# Designing a minibinder for a cupin barrel

The target is a Cupin 2 conserved barrel domain-containing protein from the Terrabacteria group.

Target sequence: MIDEKLLQISSYDGEGYLPLIHYGGWRVAVLRYCDELLPQNIGKLQRHDKTDEIFVLLGGECTLFVADGGDSVGEIQALRLEPLKIYNVKKGTWHSHALSPDATVLIVENDDTGGDNSPEVSLTDEQRKRIVELSKA

Starting binder: DKEKEKEVKKLLKKLKKKAKEFKKVLKKYKKSDDPKKRKKYERELFELFAQLHRLFKKIKEIAGDNDEADRIYKAIQKLYRKYIMKPT

Co-folded model of the target and the binder:
Amino acid sequence: MIDEKLLQISSYDGEGYLPLIHYGGWRVAVLRYCDELLPQNIGKLQRHDKTDEIFVLLGGECTLFVADGGDSVGEIQALRLEPLKIYNVKKGTWHSHALSPDATVLIVENDDTGGDNSPEVSLTDEQRKRIVELSKA
Amino acid sequence: DKEKEKEVKKLLKKLKKKAKEFKKVLKKYKKSDDPKKRKKYERELFELFAQLHRLFKKIKEIAGDNDEADRIYKAIQKLYRKYIMKPT
């Protein structure tokens, strides 16, 4: 067993979002399924005003939703992640994601992400229907 | 066997200690109005939850179901989901 001071090994097989490695300005997290990430349960978009956010699909299925980050939410577009590709959600982009129950997604972003630098917006009923329709594509 | 029982008791003691620490830091997080302190506490809570999850998994691997471990972990998991875990 390699000494942890030389090599840190981390994993997470629970529910939801958990950062595992923290390094100065960035962190590496694992995003796992939870009920809130079913397409019909997605009710908000979020943006990060001070960081890009990297998504890499490690297993299962993930659909990424993005929209222009202005004061009003722009047209919501969707993309089903391909395994092992690197997707960089740009700073200031409204986004969300739907996960299959077996999904695991690697995330890299600034370690201080959250709170005031990460505003949220509630989706209208029409936008929620759009997300459900887009997740089927 | 006796070695497995001893190890599980040791892990349960660590789990209890970490759960108390998590609740203590969570209380500070909830009381703080300072953005810098809230970020610091939030990071500590991420690290503490990761440690709690690992301890819980080790207990499950050695002993299978353990009512005390389940109760402790589930209580902290609920707090983590409510106050700390947010969509990204």

All structures and effects described here are a structural model's predictions, plausible but never measured.

## The binder's helices and the target's strands

### Round 1

Problem: What do R43Y and H53G do in the binder's helix 2?

Solution: The model rates binding much less likely than for the starting design, which remains the reference. R43 lay against target H22 and formed a salt bridge with D111, while H53 touched target Y12 and hydrogen-bonded to D13. Tyrosine lacks the charge and glycine the side chain for these roles, but the mutant cannot be placed reliably, so the cause is uncertain.

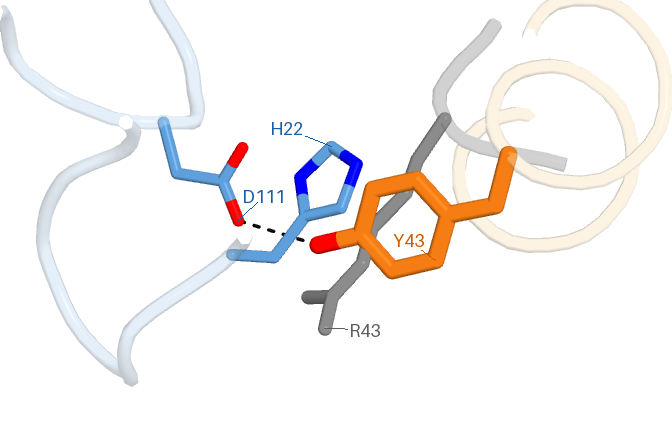
R43Y near target H22 and D111, with the old side chain gray, the new one orange and target residues blue. Throughout, dashed lines are the polar contacts of just the one model drawn; only those that persist from model to model count as bonds in the text.

### Round 2

Problem: How does the binder fare with F46Y, A50E and M85F?

Solution: It is less likely to bind, by the model, and is set aside. Y46 keeps target P19 but loses H22, and F85 keeps target Y17 but loses G16. E50 reaches further onto target L18 and L20 than alanine did, though a charge against leucines may be costly.

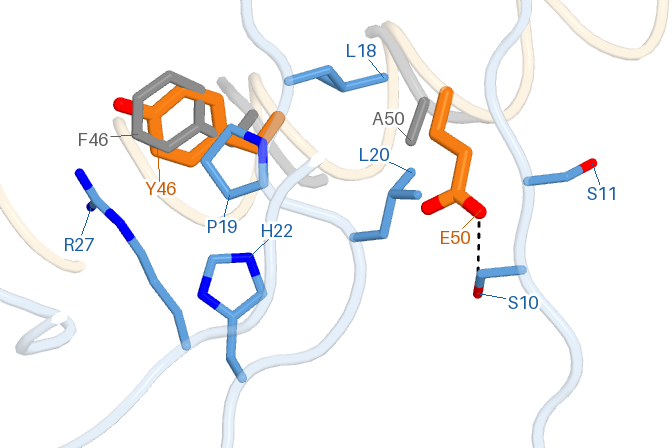
F46Y and A50E beside target L18, P19, L20 and H22.

### Round 3

Problem: What follows from E47L, A50S and R81S?

Solution: Predicted chances of binding fall sharply, so the reference stays. E47 rested on target H22, and R81 in helix 3 paired with target E15 and E36. Serine cannot make those salt bridges, a possible cause, but no dependable pose emerges to check this.

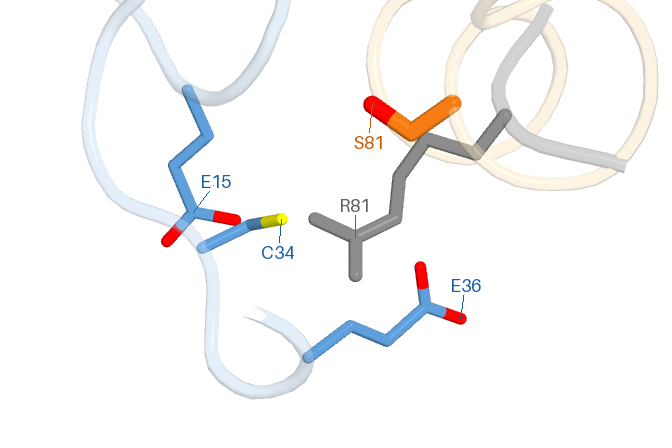
R81S with target E15, C34 and E36.

## The tail and the neighboring helices

### Round 4

Problem: What happens with R81K and, in the binder's C-terminal tail, P87L?

Solution: The model finds this design more likely to bind, and it becomes the reference. K81 keeps the salt bridge to target E15 but gives up E36. Where proline only grazed the target, L87 settles against C34, E36 and L37. That new hydrophobic contact plausibly helps, although neither mutation is tested alone.

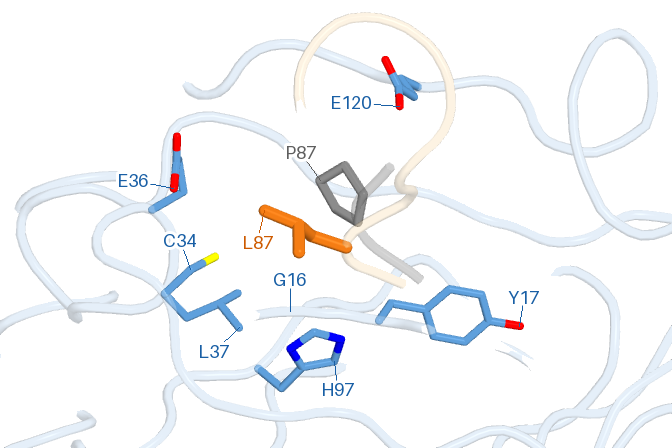
P87L with target C34, E36 and L37.

### Round 5

Problem: What is the effect of K39R, F49L and T88Q?

Solution: Binding becomes less likely in the model, and none is kept. R39 trades hydrogen bonds to the target's D112 and G114 backbone for a salt bridge with D116. Q88 exchanges a hydrogen bond to target E53 for one to H48. The smaller L49 holds target L18 but loses Y12, which may contribute to the decline.

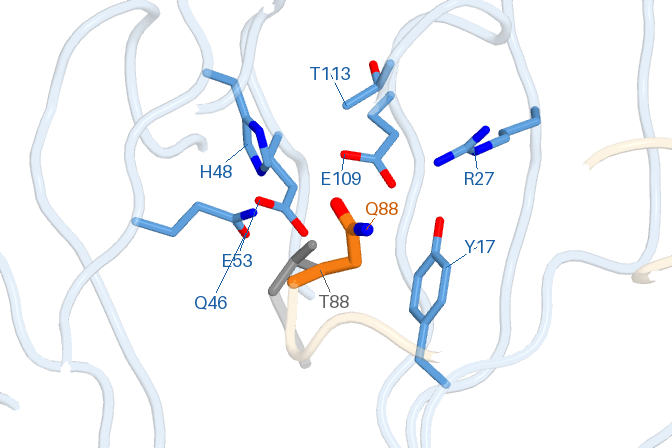
T88Q among target Y17, H48 and E53.

### Round 6

Problem: How do K39P and F46K affect helix 2?

Solution: The mutant is far less likely to bind, by the model, and is dropped. P39 loses lysine's hold on target D112 and G114, and proline can distort a helix. K46 still touches target P19 but leaves H22 and brings a positive charge near R27, probably causing repulsion.

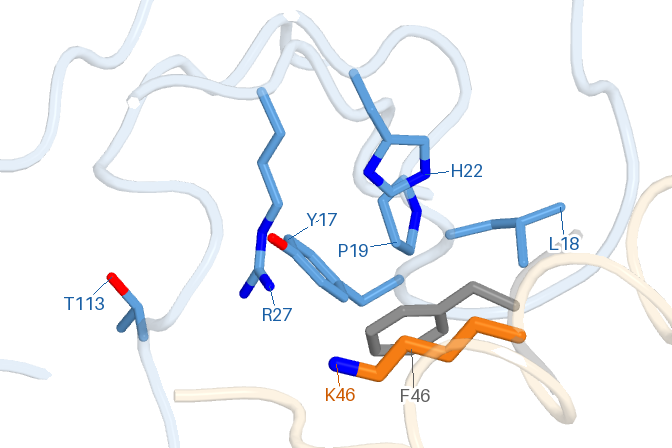
F46K near target P19, H22 and R27.

### Round 7

Problem: What comes of F46Q, K86S and L87N?

Solution: The model judges binding less likely, leaving the reference unchanged. Q46 still meets target P19 and H22, but without an aromatic ring, and position 86 makes little contact either way. N87 leaves target C34, E36 and L37 for a backbone hydrogen bond at T113, while binder Y80 loses its bond to target Y17. Polar replacements seem a poor exchange for hydrophobic contact here.

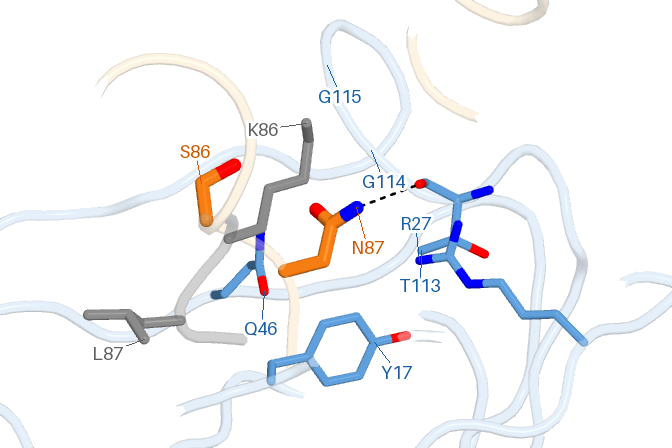
L87N and K86S near target Y17, Q46 and T113, with the old binder overlaid on the new pose.

### Round 8

Problem: What if the binder takes F46L, Y80L and L87A?

Solution: Its modelled likelihood of binding drops steeply, and the mutations are discarded. The binder shifts as L46 loses target H22 and A87 moves from the L37 patch to target T113. L80 cannot make tyrosine's hydrogen bond to the target's Y17 backbone and scarcely reaches L18. Shrinking these side chains together probably removes too much support.

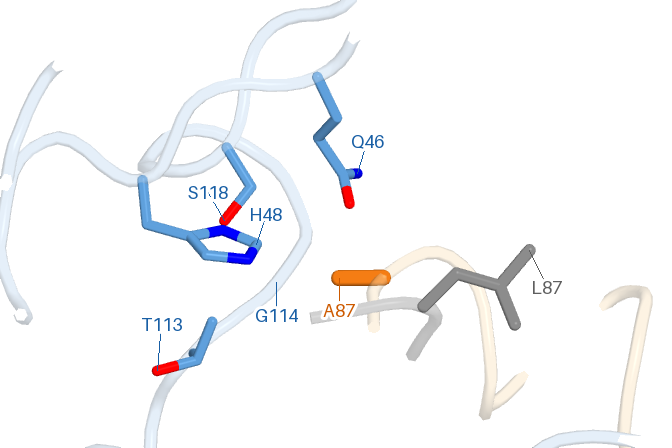
L87A near target Q46, H48 and T113, with the old binder overlaid on the new pose.

## Helix 2 and the target's acidic loop

### Round 9

Problem: Where do K39R, E42Q and E47I lead?

Solution: To a design that is more likely to bind, by the model, and becomes the new reference. R39 replaces lysine's backbone hydrogen bonds with salt bridges to target D112 and D116. Q42 makes little contact but removes a negative charge near that acidic loop. I47 rests on target H22, which E47 only brushed in the previous reference. K39R also appeared in the round 5 decline, so the credit belongs to the combination.

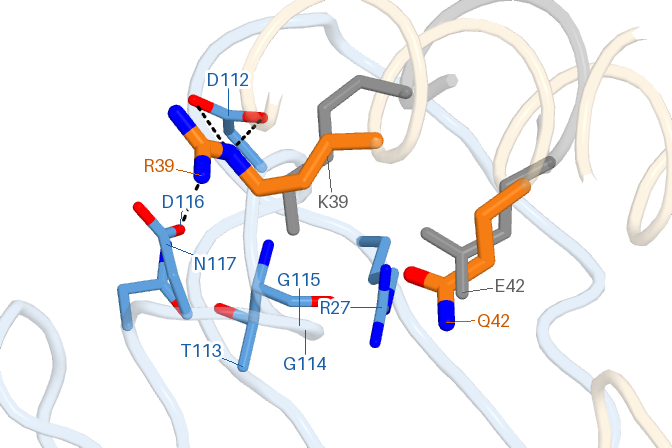
K39R and E42Q beside target D112, G114 and D116.

## The tail and the aromatic face of helix 2

### Round 10

Problem: What do F46Y and K86S change?

Solution: The model sees binding as about equally likely, so the reference stands. Y46 retains target Y17, P19 and R27 but loses H22. In this reference K86 touches target Y17, hydrogen-bonds to H48 and forms salt bridges with E53 and E109, whereas S86 just bonds to target Q46. The contacts do not explain why this costs so little.

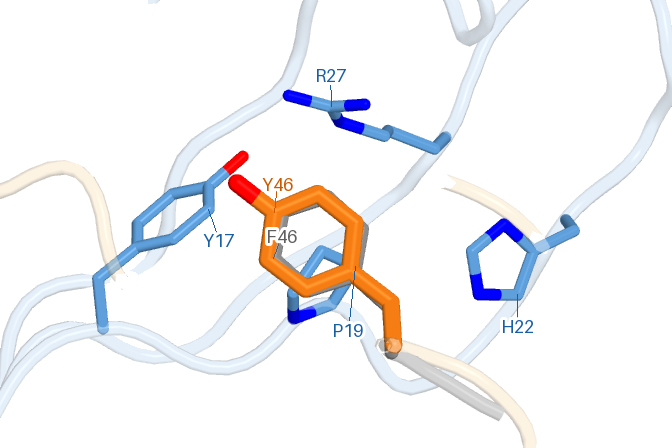
F46Y with target Y17, P19, H22 and R27.

### Round 11

Problem: What about pairing K86S with T88Q?

Solution: Predicted chances of binding hardly move, and neither is adopted. S86 again gives up lysine's network. T88 touched target Q46 and made a backbone hydrogen bond to H97, while Q88 lies on target Y17 and makes its backbone bond to Q46. The tail appears to have alternative ways to settle.

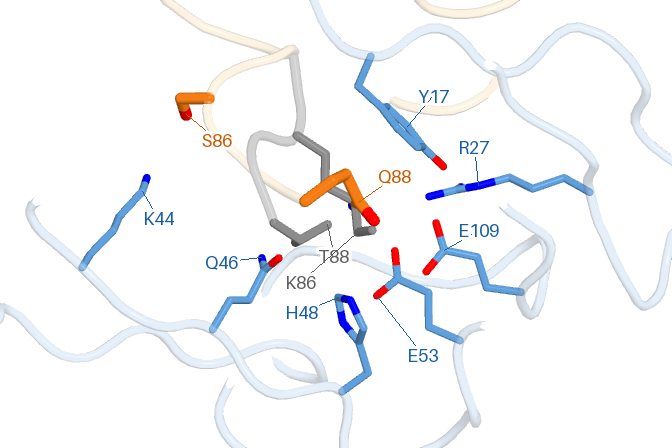
T88Q and K86S near target Y17, Q46, H48 and E53.

### Round 12

Problem: How do F46Y, L87F and T88Q work together?

Solution: The design is about as likely to bind as the reference, by the model, and does not replace it. Y46 loses target H22 and R27. F87 keeps target E36 and L37 and adds C34, while Q88 meets target Y17 and E109 and hydrogen-bonds to H48. Gains and losses may cancel.

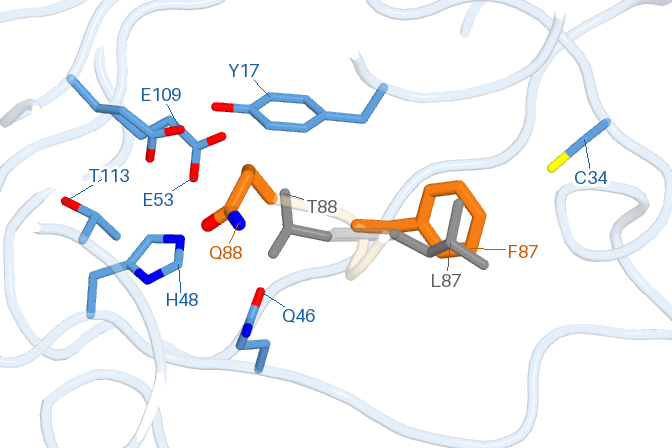
T88Q and L87F near target Y17, C34, H48 and E109.

### Round 13

Problem: What results from F49L with L87F?

Solution: The model makes binding less likely, so the reference holds. F87 again adds target C34, and L49 still touches target L18, but the neighboring binder A50 loses L18. Since L87F was tolerated in round 12 and F49L also featured in round 5, suspicion falls on the lost ring at 49, without proof.

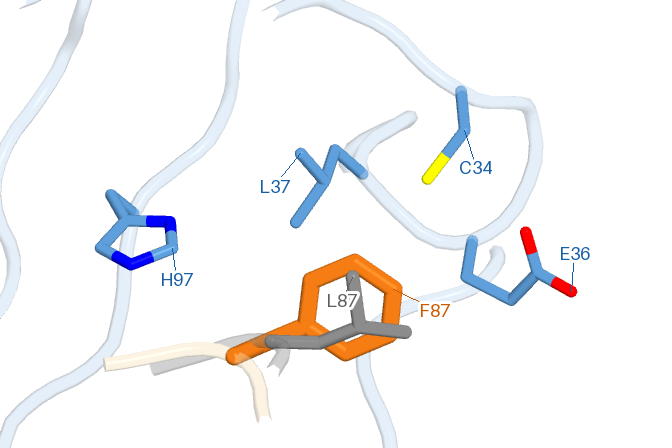
L87F with target C34, E36 and L37.

## Side chains along helices 2 and 3

### Round 14

Problem: How does the binder respond to R43L, I47L and Q77N?

Solution: It is less likely to bind, according to the model, and is not kept. L43 stays on target H22 but cannot form arginine's salt bridge to D111, and L47 mostly withdraws from H22. N77 gains a hydrogen bond to target E15, apparently too little to compensate.

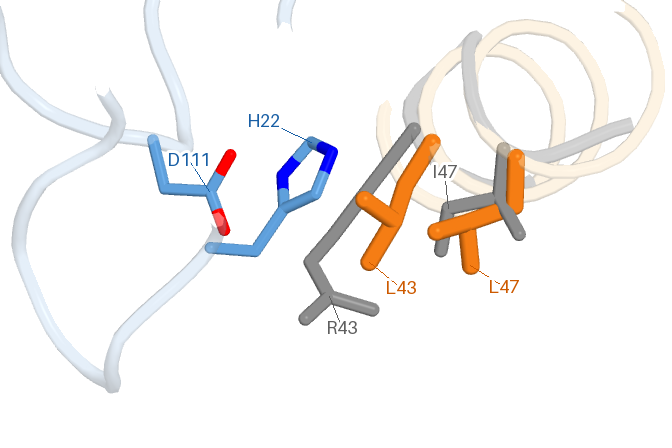
R43L and I47L beside target H22 and D111.

### Round 15

Problem: What do P35K, F46M and K81H bring?

Solution: A lower predicted likelihood of binding, so the reference remains. K35 touches target D116, as proline did. M46 keeps only target P19, losing Y17, H22 and R27. H81 swaps the salt bridge with target E15 for contact with C34 and a hydrogen bond to E36. Losing either the ring or the charge could be responsible.

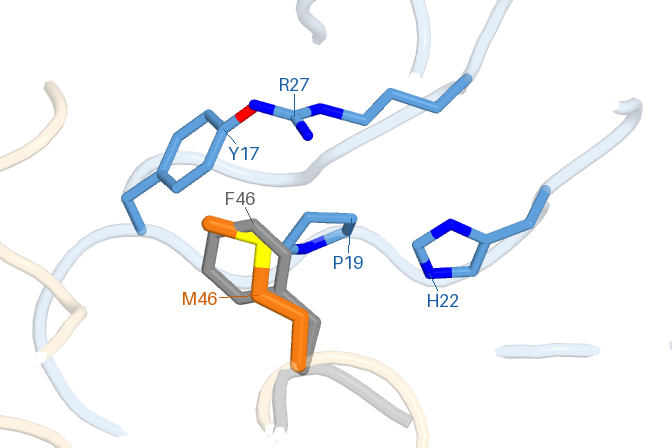
F46M with target Y17, P19, H22 and R27.

### Round 16

Problem: What happens with Q42R, Y80V and K86Q?

Solution: By the model, binding is less likely, and the mutations are left out. R42 bonds to the target's T113 backbone but puts a positive charge near R27. V80 loses target Y17 and L18, and Q86 keeps none of lysine's contacts. Because losing K86 was tolerated earlier, positions 42 and 80 are the likelier causes.

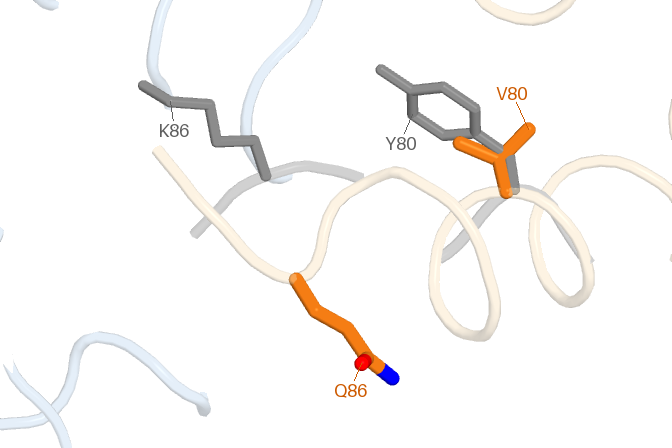
K86Q and Y80V, with the old binder overlaid on the new pose and no target residue near enough to draw.

## The whole interface

The best design comes from round 9. It carries K39R, E42Q, E47I, R81K and P87L and is more likely to bind than the start, by the model.

Final binder: DKEKEKEVKKLLKKLKKKAKEFKKVLKKYKKSDDPKKRRKYQRELFILFAQLHRLFKKIKEIAGDNDEADRIYKAIQKLYKKYIMKLT

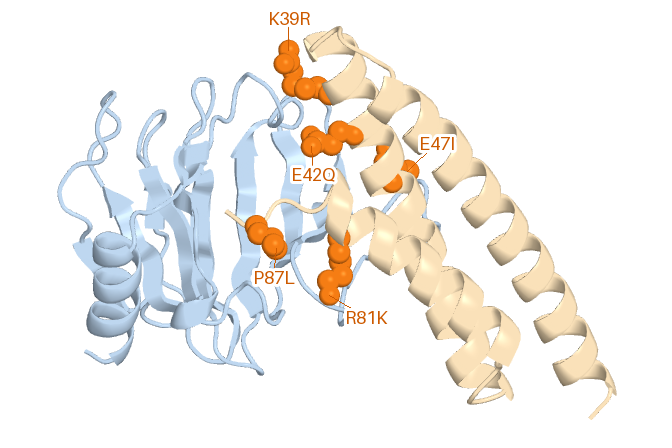
The final complex, with the target pale blue, the binder pale orange and mutated side chains as orange spheres.

Since mutations always came in groups, preferences at single positions are inferences. The predictions favor a hydrophobic center over target Y17, L18, P19 and H22: an aromatic ring at binder 46, phenylalanine at 49, isoleucine at 47, and Y80 with its backbone hydrogen bond. Binder 87 suits leucine or phenylalanine against target E36 and L37.

Around this center, they favor positive charges facing the target's acids: R39 for D112 and D116, R43 for D111, and lysine or arginine at 81 for E15. Binder H53 and K57 also engage target D13, though their importance is less tested. Positions 86 and 88 appear more forgiving.

The predictions argue against shrinking the aromatic side chains, putting proline at 39, making 87 small or polar, and placing positive charge at 42 or 46, near target R27.